The target was a YunG family protein from Bacillales.

Target sequence: MNNINHEKILKALFEAWSIESSSKWTVSNPASGQCGVTAIVIQEIFGGEIVRTKISDGAWHYYNEIHHRRYDFTESQFDVAPQYEDIRSTREEAFSDTNLDQYTYLIKSFKNALGMV

Starting binder sequence: QEESESERKFLYFYYRIEFFIKNYPKELRATKSKGSKKALKRAFEAAFLYTFKRFLKIRPRSEEHRKAFEELIKEALELLRIISQ

This is the structural model for those sequences.
């Protein structure tokens, strides 16, 4: 199947994200700081590649490429959209942006929000 | 149905705004001090305005998304009326 259910995934992510998956989470910007951990969890469940681009403050922004399509599930955190360069990245590089506790929380909470047991 | 980049961007921001509407009253009630409540209201209004201005510039193509857009705007305005009293 070449299509993923983008809306179902986004809805589940908003339910799953919390201060436990990123210390920058707020009610006004729940995707804040979630890019690395989200890219890893999405790749784990749906496959595809982790990709990255440099944002204006010099940090790396991580997201996904699935079936040759770009998915930046945490784009809503930004006031100005990144210039997407879709640079091939790795789980290890994305993990530098998160930690085991945040990852363990998000994969569990996201699976629960999707109805996976 | 094939999703355009514009339709994906609509959904990214739609769910952020919906999350505001759903969770802001709970966050406000959970905030204990009057000074912290005032700061939270200002931060919410600033973040909402910022996101809302971007959301208004997205032109969803599907009738389903245009209808969802209009309904969400009505809910957002109602919330603002309630919290500004």
């Amino acid at each position: 199947m070449n299509n993923i259910n983008h809306e179902k995934i986004l809805k589940a992510l908003f339910e799953a994200w919390s201060i436990e998956s990123s210390s920058k989470w707020t009610v006004s910007n729940p995707a804040s700081g979630q890019c690395g951990v989200t890219a890893i969890v999405i790749q784990e469940i749906f496959g595809g590649e982790i990709v990255r681009t440099k944002i204006s403050d010099g940090a790396w922004h991580y997201y996904n490429e699935i079936h040759h399509r770009r998915y930046d599930f945490t784009e809503s955190q930004f006031d100005v959209a990144p210039q997407y360069e879709d640079i091939r990245s790795t789980r290890e590089e994305a993990f530098s942006d998160t930690n085991l506790d945040q990852y363990t929380y998000l994969i569990k909470s996201f699976k629960n929000a999707l109805g996976m047991v | 149905q094939e999703e355009s980049e514009s339709e994906r961007k609509f959904l990214y921001f739609y769910y952020r705004i919906e999350f505001f509407i759903k969770n802001y009253p709970k966050e406000l009630r959970a905030t204990k001090s009057k000074g912290s409540k005032k700061a939270l209201k200002r931060a919410f209004e600033a973040a909402f305005l910022y996101t809302f201005k971007r959301f208004l510039k997205i032109r969803p193509r599907s009738e389903e998304h245009r209808k969802a857009f209009e309904e969400l705007i009505k809910e957002a305005l109602e919330l603002l009326r309630i919290i500004s009293q």

Every structure and every effect on binding described here came from computation, and none was measured.

The first round changed the binder's Glu3 to Val, Tyr12 to His, Phe19 to Leu and Phe20 to Glu. On the target, Glu3 had touched His6, while Tyr12 had packed against Leu10, Asp72 and Glu75 and hydrogen-bonded to the Asp72 backbone. Phe19 had rested on Phe14, Trp25, Val27 and Pro30, and Phe20 on Val27 and Ser28. The modelled interface deteriorated sharply, and the starting design remained the baseline. The variant could not be placed reliably. Lost aromatic packing may have contributed, but no single substitution could be blamed.

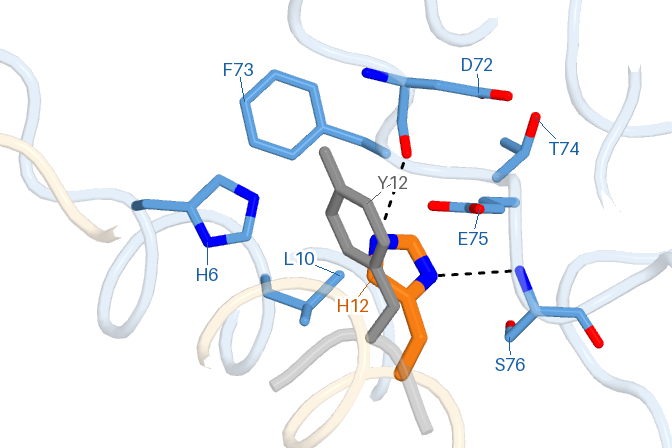
Tyr12 to His near the target's Leu10, Asp72 and Glu75, with the old side chain gray, the new one orange and target residues blue. Each close-up shows one of several predicted models, with close polar atoms joined by dashes; the discussion ignores those that don't recur across predictions.

Round two changed Glu3 to Ile, Arg8 to Phe and Tyr12 to Gln. Arg8, on the binder's first helix, had sat near the target's Arg69, another positive charge, and the other two had the contacts just described. The modelled interface improved greatly, and this became the baseline. Phe8 packed against the target's His6, Leu10, Tyr71, Asp72 and Phe73. Gln12 hydrogen-bonded to the backbone of Asp72, Glu75 and Ser76, while Ile3 kept the His6 contact and bonded through its own backbone to Arg69. Trading repulsion for aromatic packing and giving exposed backbone an amide partner probably both helped, though the credit could not be divided.

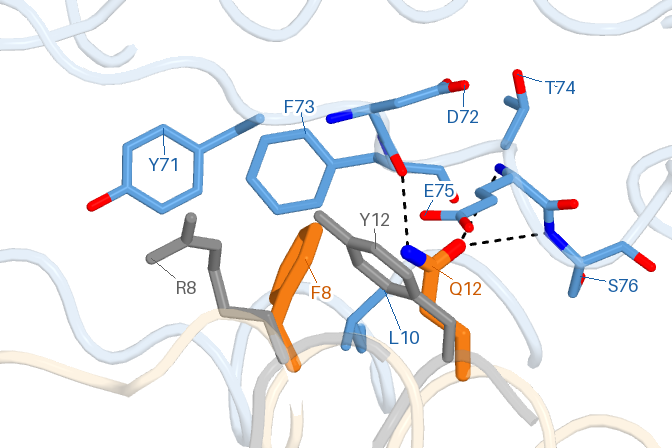
Tyr12 to Gln and Arg8 to Phe, with the target's Leu10 and Tyr71 through Ser76.

Next came Phe8 to Leu, Arg16 to Gln, Phe20 to Leu and Asn23 to Gly. Arg16 had lain against the target's Phe14, Asn29 and Ser76, bonding to the backbone of Ser28 and Ser76. Phe8 and Phe20 had packed as before, and Asn23 had only grazed Val27. A steep deterioration of the modelled interface followed, with no dependable binding position. Every new side chain was smaller, so lost reach and packing were plausible causes.

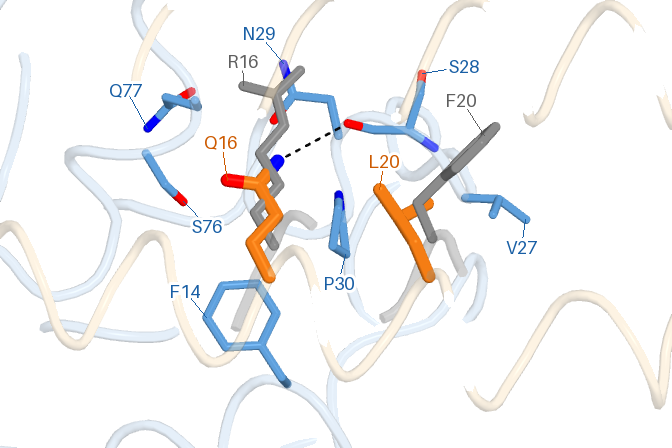
Arg16 to Gln and Phe20 to Leu beside the target's Phe14, Val27, Ser28 and Ser76.

Round four tried Glu5 to Val, Leu11 to Gln and Tyr15 to Trp. Glu5 had formed a salt bridge with the target's Arg70, and Leu11 had touched Glu7 and Leu10. Tyr15 had hydrogen-bonded to Glu7 and packed on Glu7, Leu10, Lys11 and Phe14. The modelled interface deteriorated badly. Val5 found no lasting partner, and Trp15 kept only the target's Lys11 and Phe14. Gln11 gained a hydrogen bond to His6 but left Leu10. That new bond apparently could not repay the combined losses.

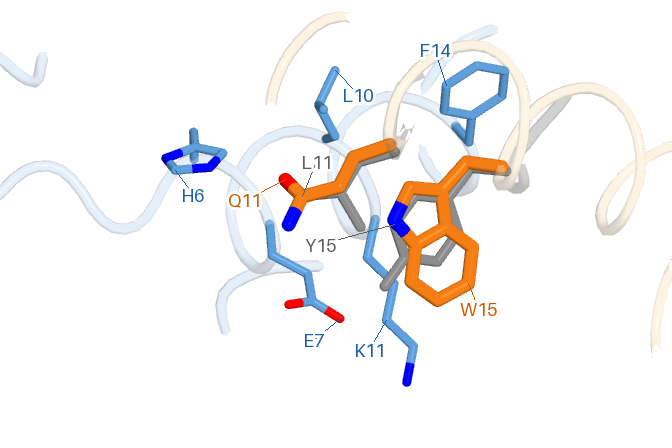
Tyr15 to Trp and Leu11 to Gln facing the target's His6, Glu7, Leu10, Lys11 and Phe14.

Round five changed only His65 to Tyr, where the binder's third helix had brushed the target's Glu7. The modelled interface held about steady, and the baseline stood. Tyr65 hydrogen-bonded to Glu7, but the binder's Arg54 lost its bond to the backbone of the target's Asp79, perhaps offsetting the gain.

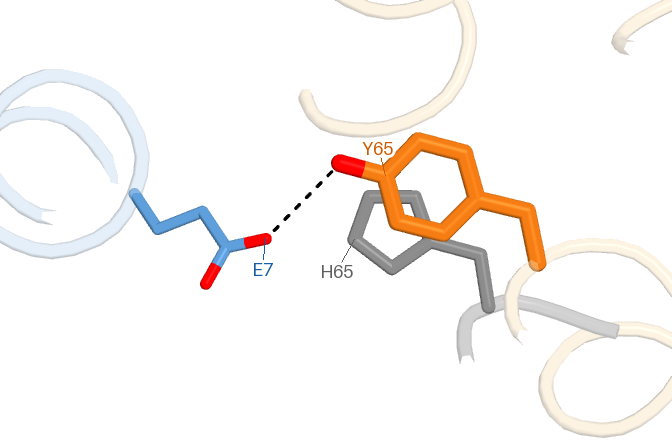
His65 to Tyr beside the target's Glu7.

Round six combined Phe8 to Arg, Arg16 to Gln, Phe19 to Tyr and Ala47 to Ser. The first three had held the target's patches around Phe73, Ser76 and Trp25 respectively, while Ala47 had scarcely reached Ser28. The modelled interface deteriorated heavily, leaving no trustworthy arrangement to inspect. Each substitution put a polar group on a nonpolar residue or shortened a hydrogen-bonding one, and any of them might have mattered.

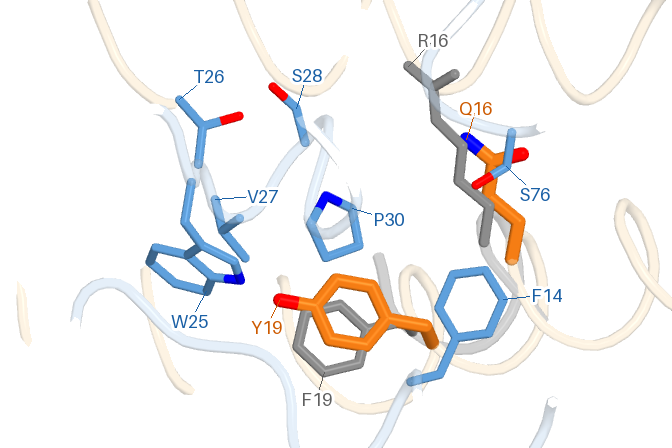
Arg16 to Gln and Phe19 to Tyr among the target's Phe14, Trp25, Val27, Pro30 and Ser76.

Round seven brought Lys9 to Arg, Gln12 to Phe, Phe13 to Glu and His65 to Phe. Lys9 had paired with the target's Glu75, and Gln12 had bonded to the backbone there. Phe13 had leaned on Ser76, and His65 had skimmed Glu7. Here the modelled interface deteriorated severely, and the binder's placement became uncertain. A phenylalanine at position 12 could not supply the amide's hydrogen bonds, which was one possible cause.

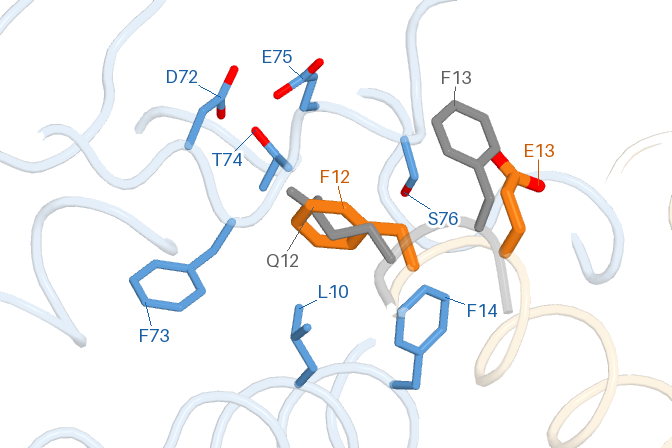
Gln12 to Phe and Phe13 to Glu near the target's Leu10, Phe14 and Asp72 through Ser76.

Round eight made a single substitution, Tyr15 to Arg, at the residue that had bonded to the target's Glu7 and lain across Leu10, Lys11 and Phe14. The result was a large deterioration of the modelled interface, with no convincing docking. Arginine could in principle have paired with Glu7, but it also brought positive charge toward the target's Lys11 and removed a ring from Phe14. Tyrosine's combination of ring and hydroxyl seemed the better match.

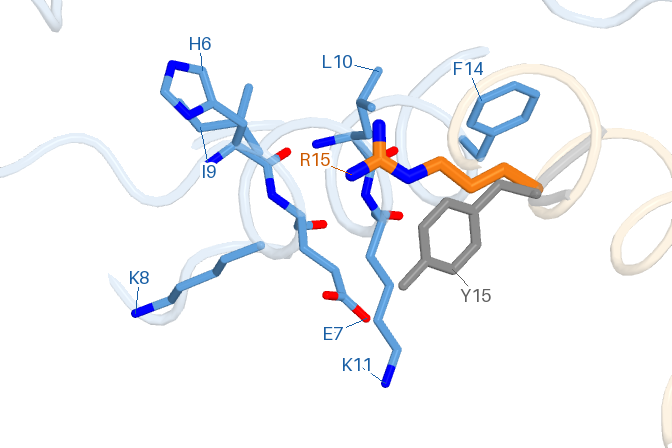
Tyr15 to Arg, overlaid on the earlier design's pose, with the target's His6 through Lys11 and Phe14.

In round nine the substitutions were Glu2 to Asp, Phe8 to Tyr, Phe13 to Pro and Arg54 to Met. Glu2 had made a salt bridge with the target's Arg69, Phe8 had nestled by Leu10 and Phe73, and Phe13 had touched Ser76. Arg54, on the binder's second helix, had packed on Asp79 and bonded to its backbone. The modelled interface deteriorated drastically, and no reliable complex emerged. Proline within the main binding helix was a natural suspect, since it breaks helical hydrogen bonding, but it was not tested alone.

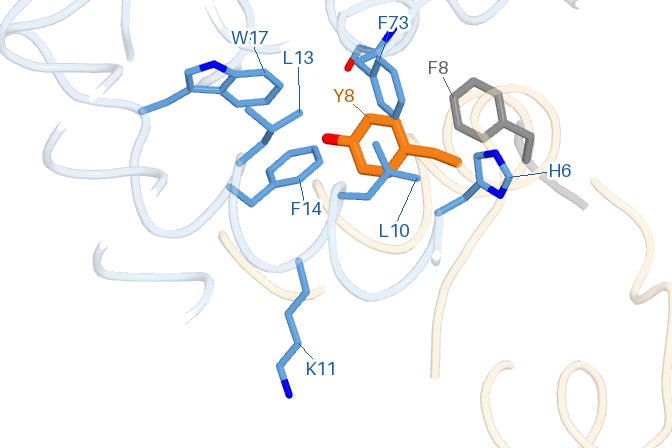
Phe8 to Tyr, overlaid on the earlier design's pose, near the target's His6, Leu10, Phe14 and Phe73.

Round ten changed Ile3 to Leu, Phe8 to Leu, Glu27 to Trp and Arg54 to Glu. The old residues had contacted, in order, the target's His6 and Arg69, the Phe73 patch, Val27, and Asp79. The modelled interface deteriorated markedly, without a settled binding position. Glu54 would have put an acid near the target's Asp79, and Leu8 lacked the ring. Every replacement of Phe8 had fared badly, though always alongside other substitutions.

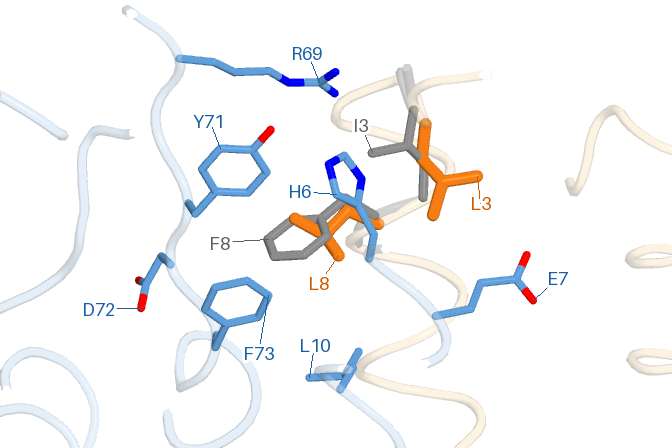
Phe8 to Leu and Ile3 to Leu near the target's His6, Leu10, Arg69 and Phe73.

Round eleven introduced Glu2 to His, Lys9 to Tyr, Arg61 to Glu and Ala68 to Lys. Glu2 and Lys9 had formed salt bridges with the target's Arg69 and Glu75, while the other two had no persistent partner. The modelled interface improved, and all four entered the baseline. His2 packed on and hydrogen-bonded to Arg69, Tyr9 rested on Glu75, and Lys68 formed a salt bridge with Glu7. Glu61 stayed out of contact. The binder's Gln12 added a bond to Glu75, although its Leu11 and Tyr15 slipped off the target's Leu10. Together, the gains apparently outweighed that slip and the lost salt bridges.

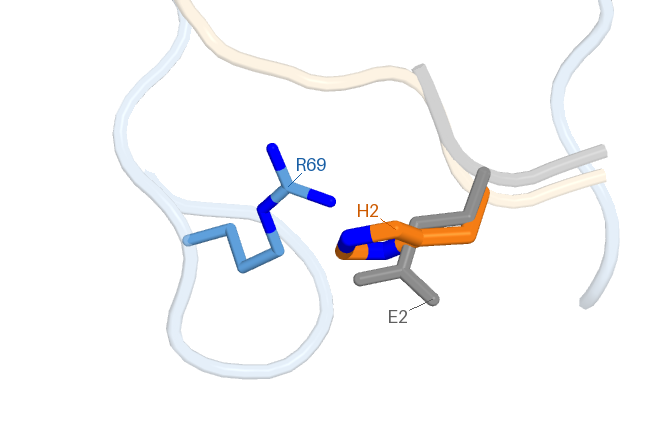
Glu2 to His beside the target's Arg69.

Round twelve tested Phe13 to Glu, Arg16 to Gln and Glu27 to Arg. Phe13 had touched the target's Ser76, Arg16 had bridged Ser28 and Ser76, and Glu27 had lain on Val27. This time the modelled interface deteriorated. Gln16 kept the target's Phe14 and Ser28 but lost Asn29 and Ser76. Glu13 hardly reached Ser76, and Arg27 still met Val27. The binder's Tyr9 also left Glu75, and its Arg54 lost the Asp79 backbone bond. A looser hold around Ser76 was a likely cause, with glutamine too short to span the gap.

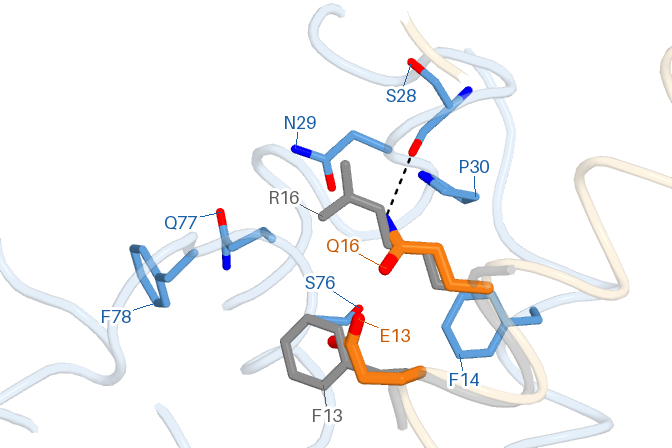
Arg16 to Gln and Phe13 to Glu near the target's Phe14, Ser28, Asn29 and Ser76.

Round thirteen changed just Glu5 to Trp, at the binder's salt bridge with the target's Arg70. The modelled interface deteriorated, so the baseline was kept. Trp5 packed against Arg69 and Arg70, but packing seemed a poor exchange for an opposite charge. The earlier Val5 had lost the same salt bridge.

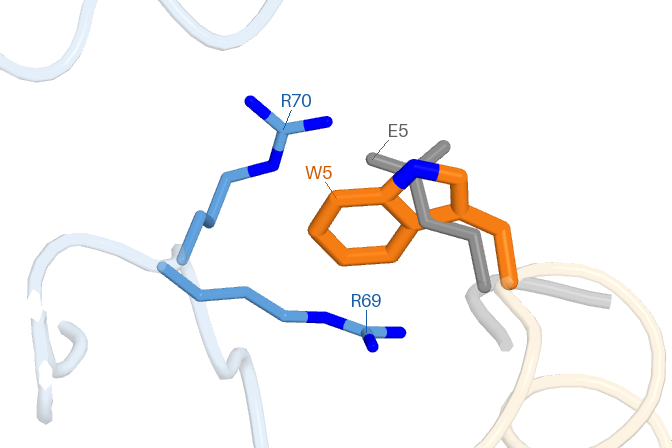
Glu5 to Trp beside the target's Arg69 and Arg70.

Round fourteen changed Tyr50 to Lys on the second helix, where the tyrosine had packed on the target's Asp79 and bonded to its backbone. With this the modelled interface improved, and Lys50 joined the baseline. It formed a salt bridge with Asp79, suggesting that this acidic loop residue was better met by a positive charge than by a ring.

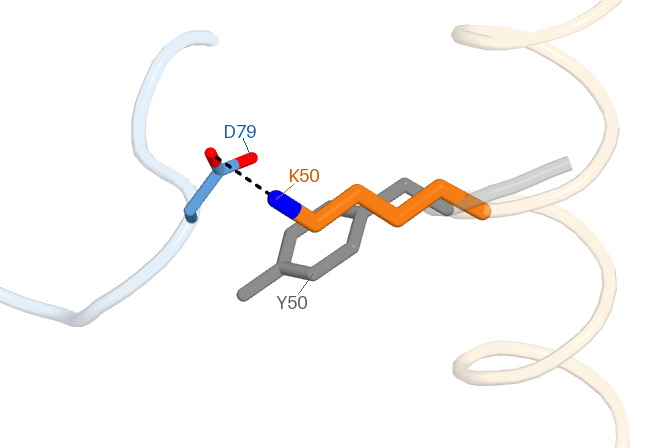
Tyr50 to Lys beside the target's Asp79.

Round fifteen took Phe20 to Ala, at the ring that had covered the target's Val27 and Ser28. The modelled interface was essentially unchanged, and the baseline stayed. Ala20 made only faint contact, while the binder's His2 and Phe44 stopped packing on the target's Arg69 and Thr26, respectively. The contacts did not explain why this cost so little, but the ring appeared dispensable.

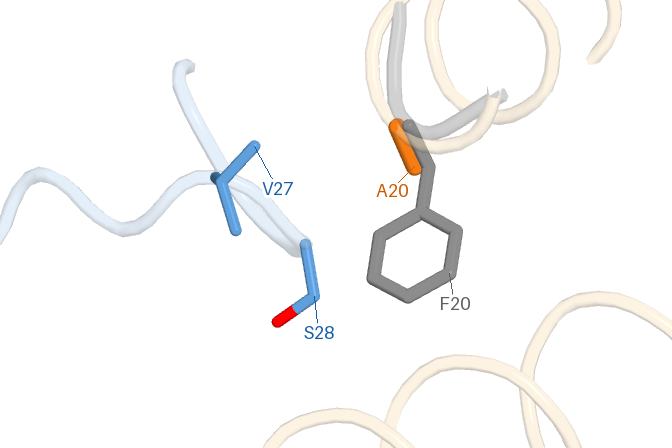
Phe20 to Ala beside the target's Val27 and Ser28.

Round sixteen returned to His65 to Tyr, with the histidine still at the fringe of the target's Glu7. The modelled interface neither improved nor deteriorated appreciably, so His65 remained. Tyr65 now only grazed Glu7, consistent with a peripheral position.

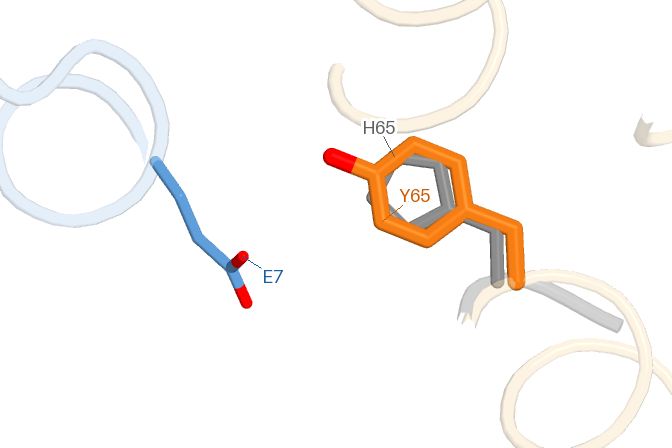
His65 to Tyr with the target's Glu7.

Round seventeen changed Phe13 to Asn, where the ring had rested on the target's Ser76. Little changed in the modelled interface, and the baseline was retained. Asn13 had no stable contact. The binder's Arg54 exchanged its backbone bonds with the target's Phe78 and Asp79 for a salt bridge to Asp79, and His2 lost its bond to Arg69. The Phe13 ring seemed to add little.

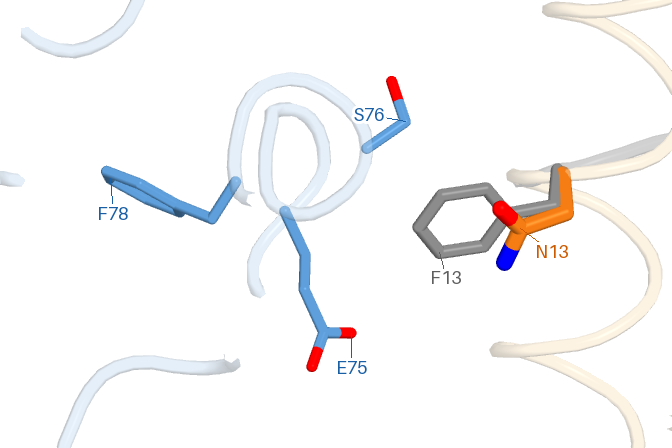
Phe13 to Asn near the target's Glu75, Ser76 and Phe78.

The best design was therefore the baseline from round fourteen, carrying His2, Ile3, Phe8, Tyr9, Gln12, Lys50, Glu61 and Lys68. Its interface was confidently modelled and greatly improved over the start.

Final binder sequence: QHISESEFYFLQFYYRIEFFIKNYPKELRATKSKGSKKALKRAFEAAFLKTFKRFLKIRPESEEHRKKFEELIKEALELLRIISQ

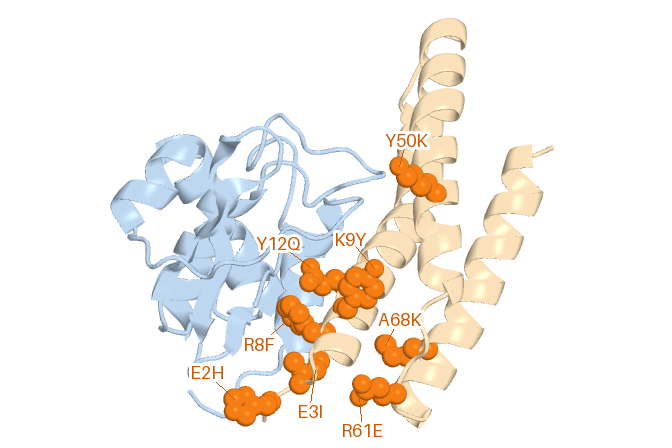
The final complex, with the target pale blue, the binder pale orange and side chains that differ from the start as orange spheres.

The predictions favored a first helix with phenylalanine at position 8 against the target's Leu10 and Phe73, glutamine at 12 for the backbone from Asp72 to Ser76, tyrosine at 15 between Glu7 and Phe14, arginine at 16 spanning Ser28 and Ser76, and phenylalanine at 19 by Trp25 and Pro30. Of these, only Tyr15 was tested alone.

Around that core, they favored complementary charges: an acid at binder position 5 for the target's Arg70, a base at 50 for Asp79 and, less certainly, a base at 68 for Glu7 and Arg54 beside Asp79. Binder positions 13, 20 and 65 tolerated the single substitutions tried. The predictions argued against arginine at 15 and against trading the acid at 5 for bulk. On the evidence of combined substitutions, they also disfavored replacing Phe8, shortening Arg16, or putting proline in the binding helix.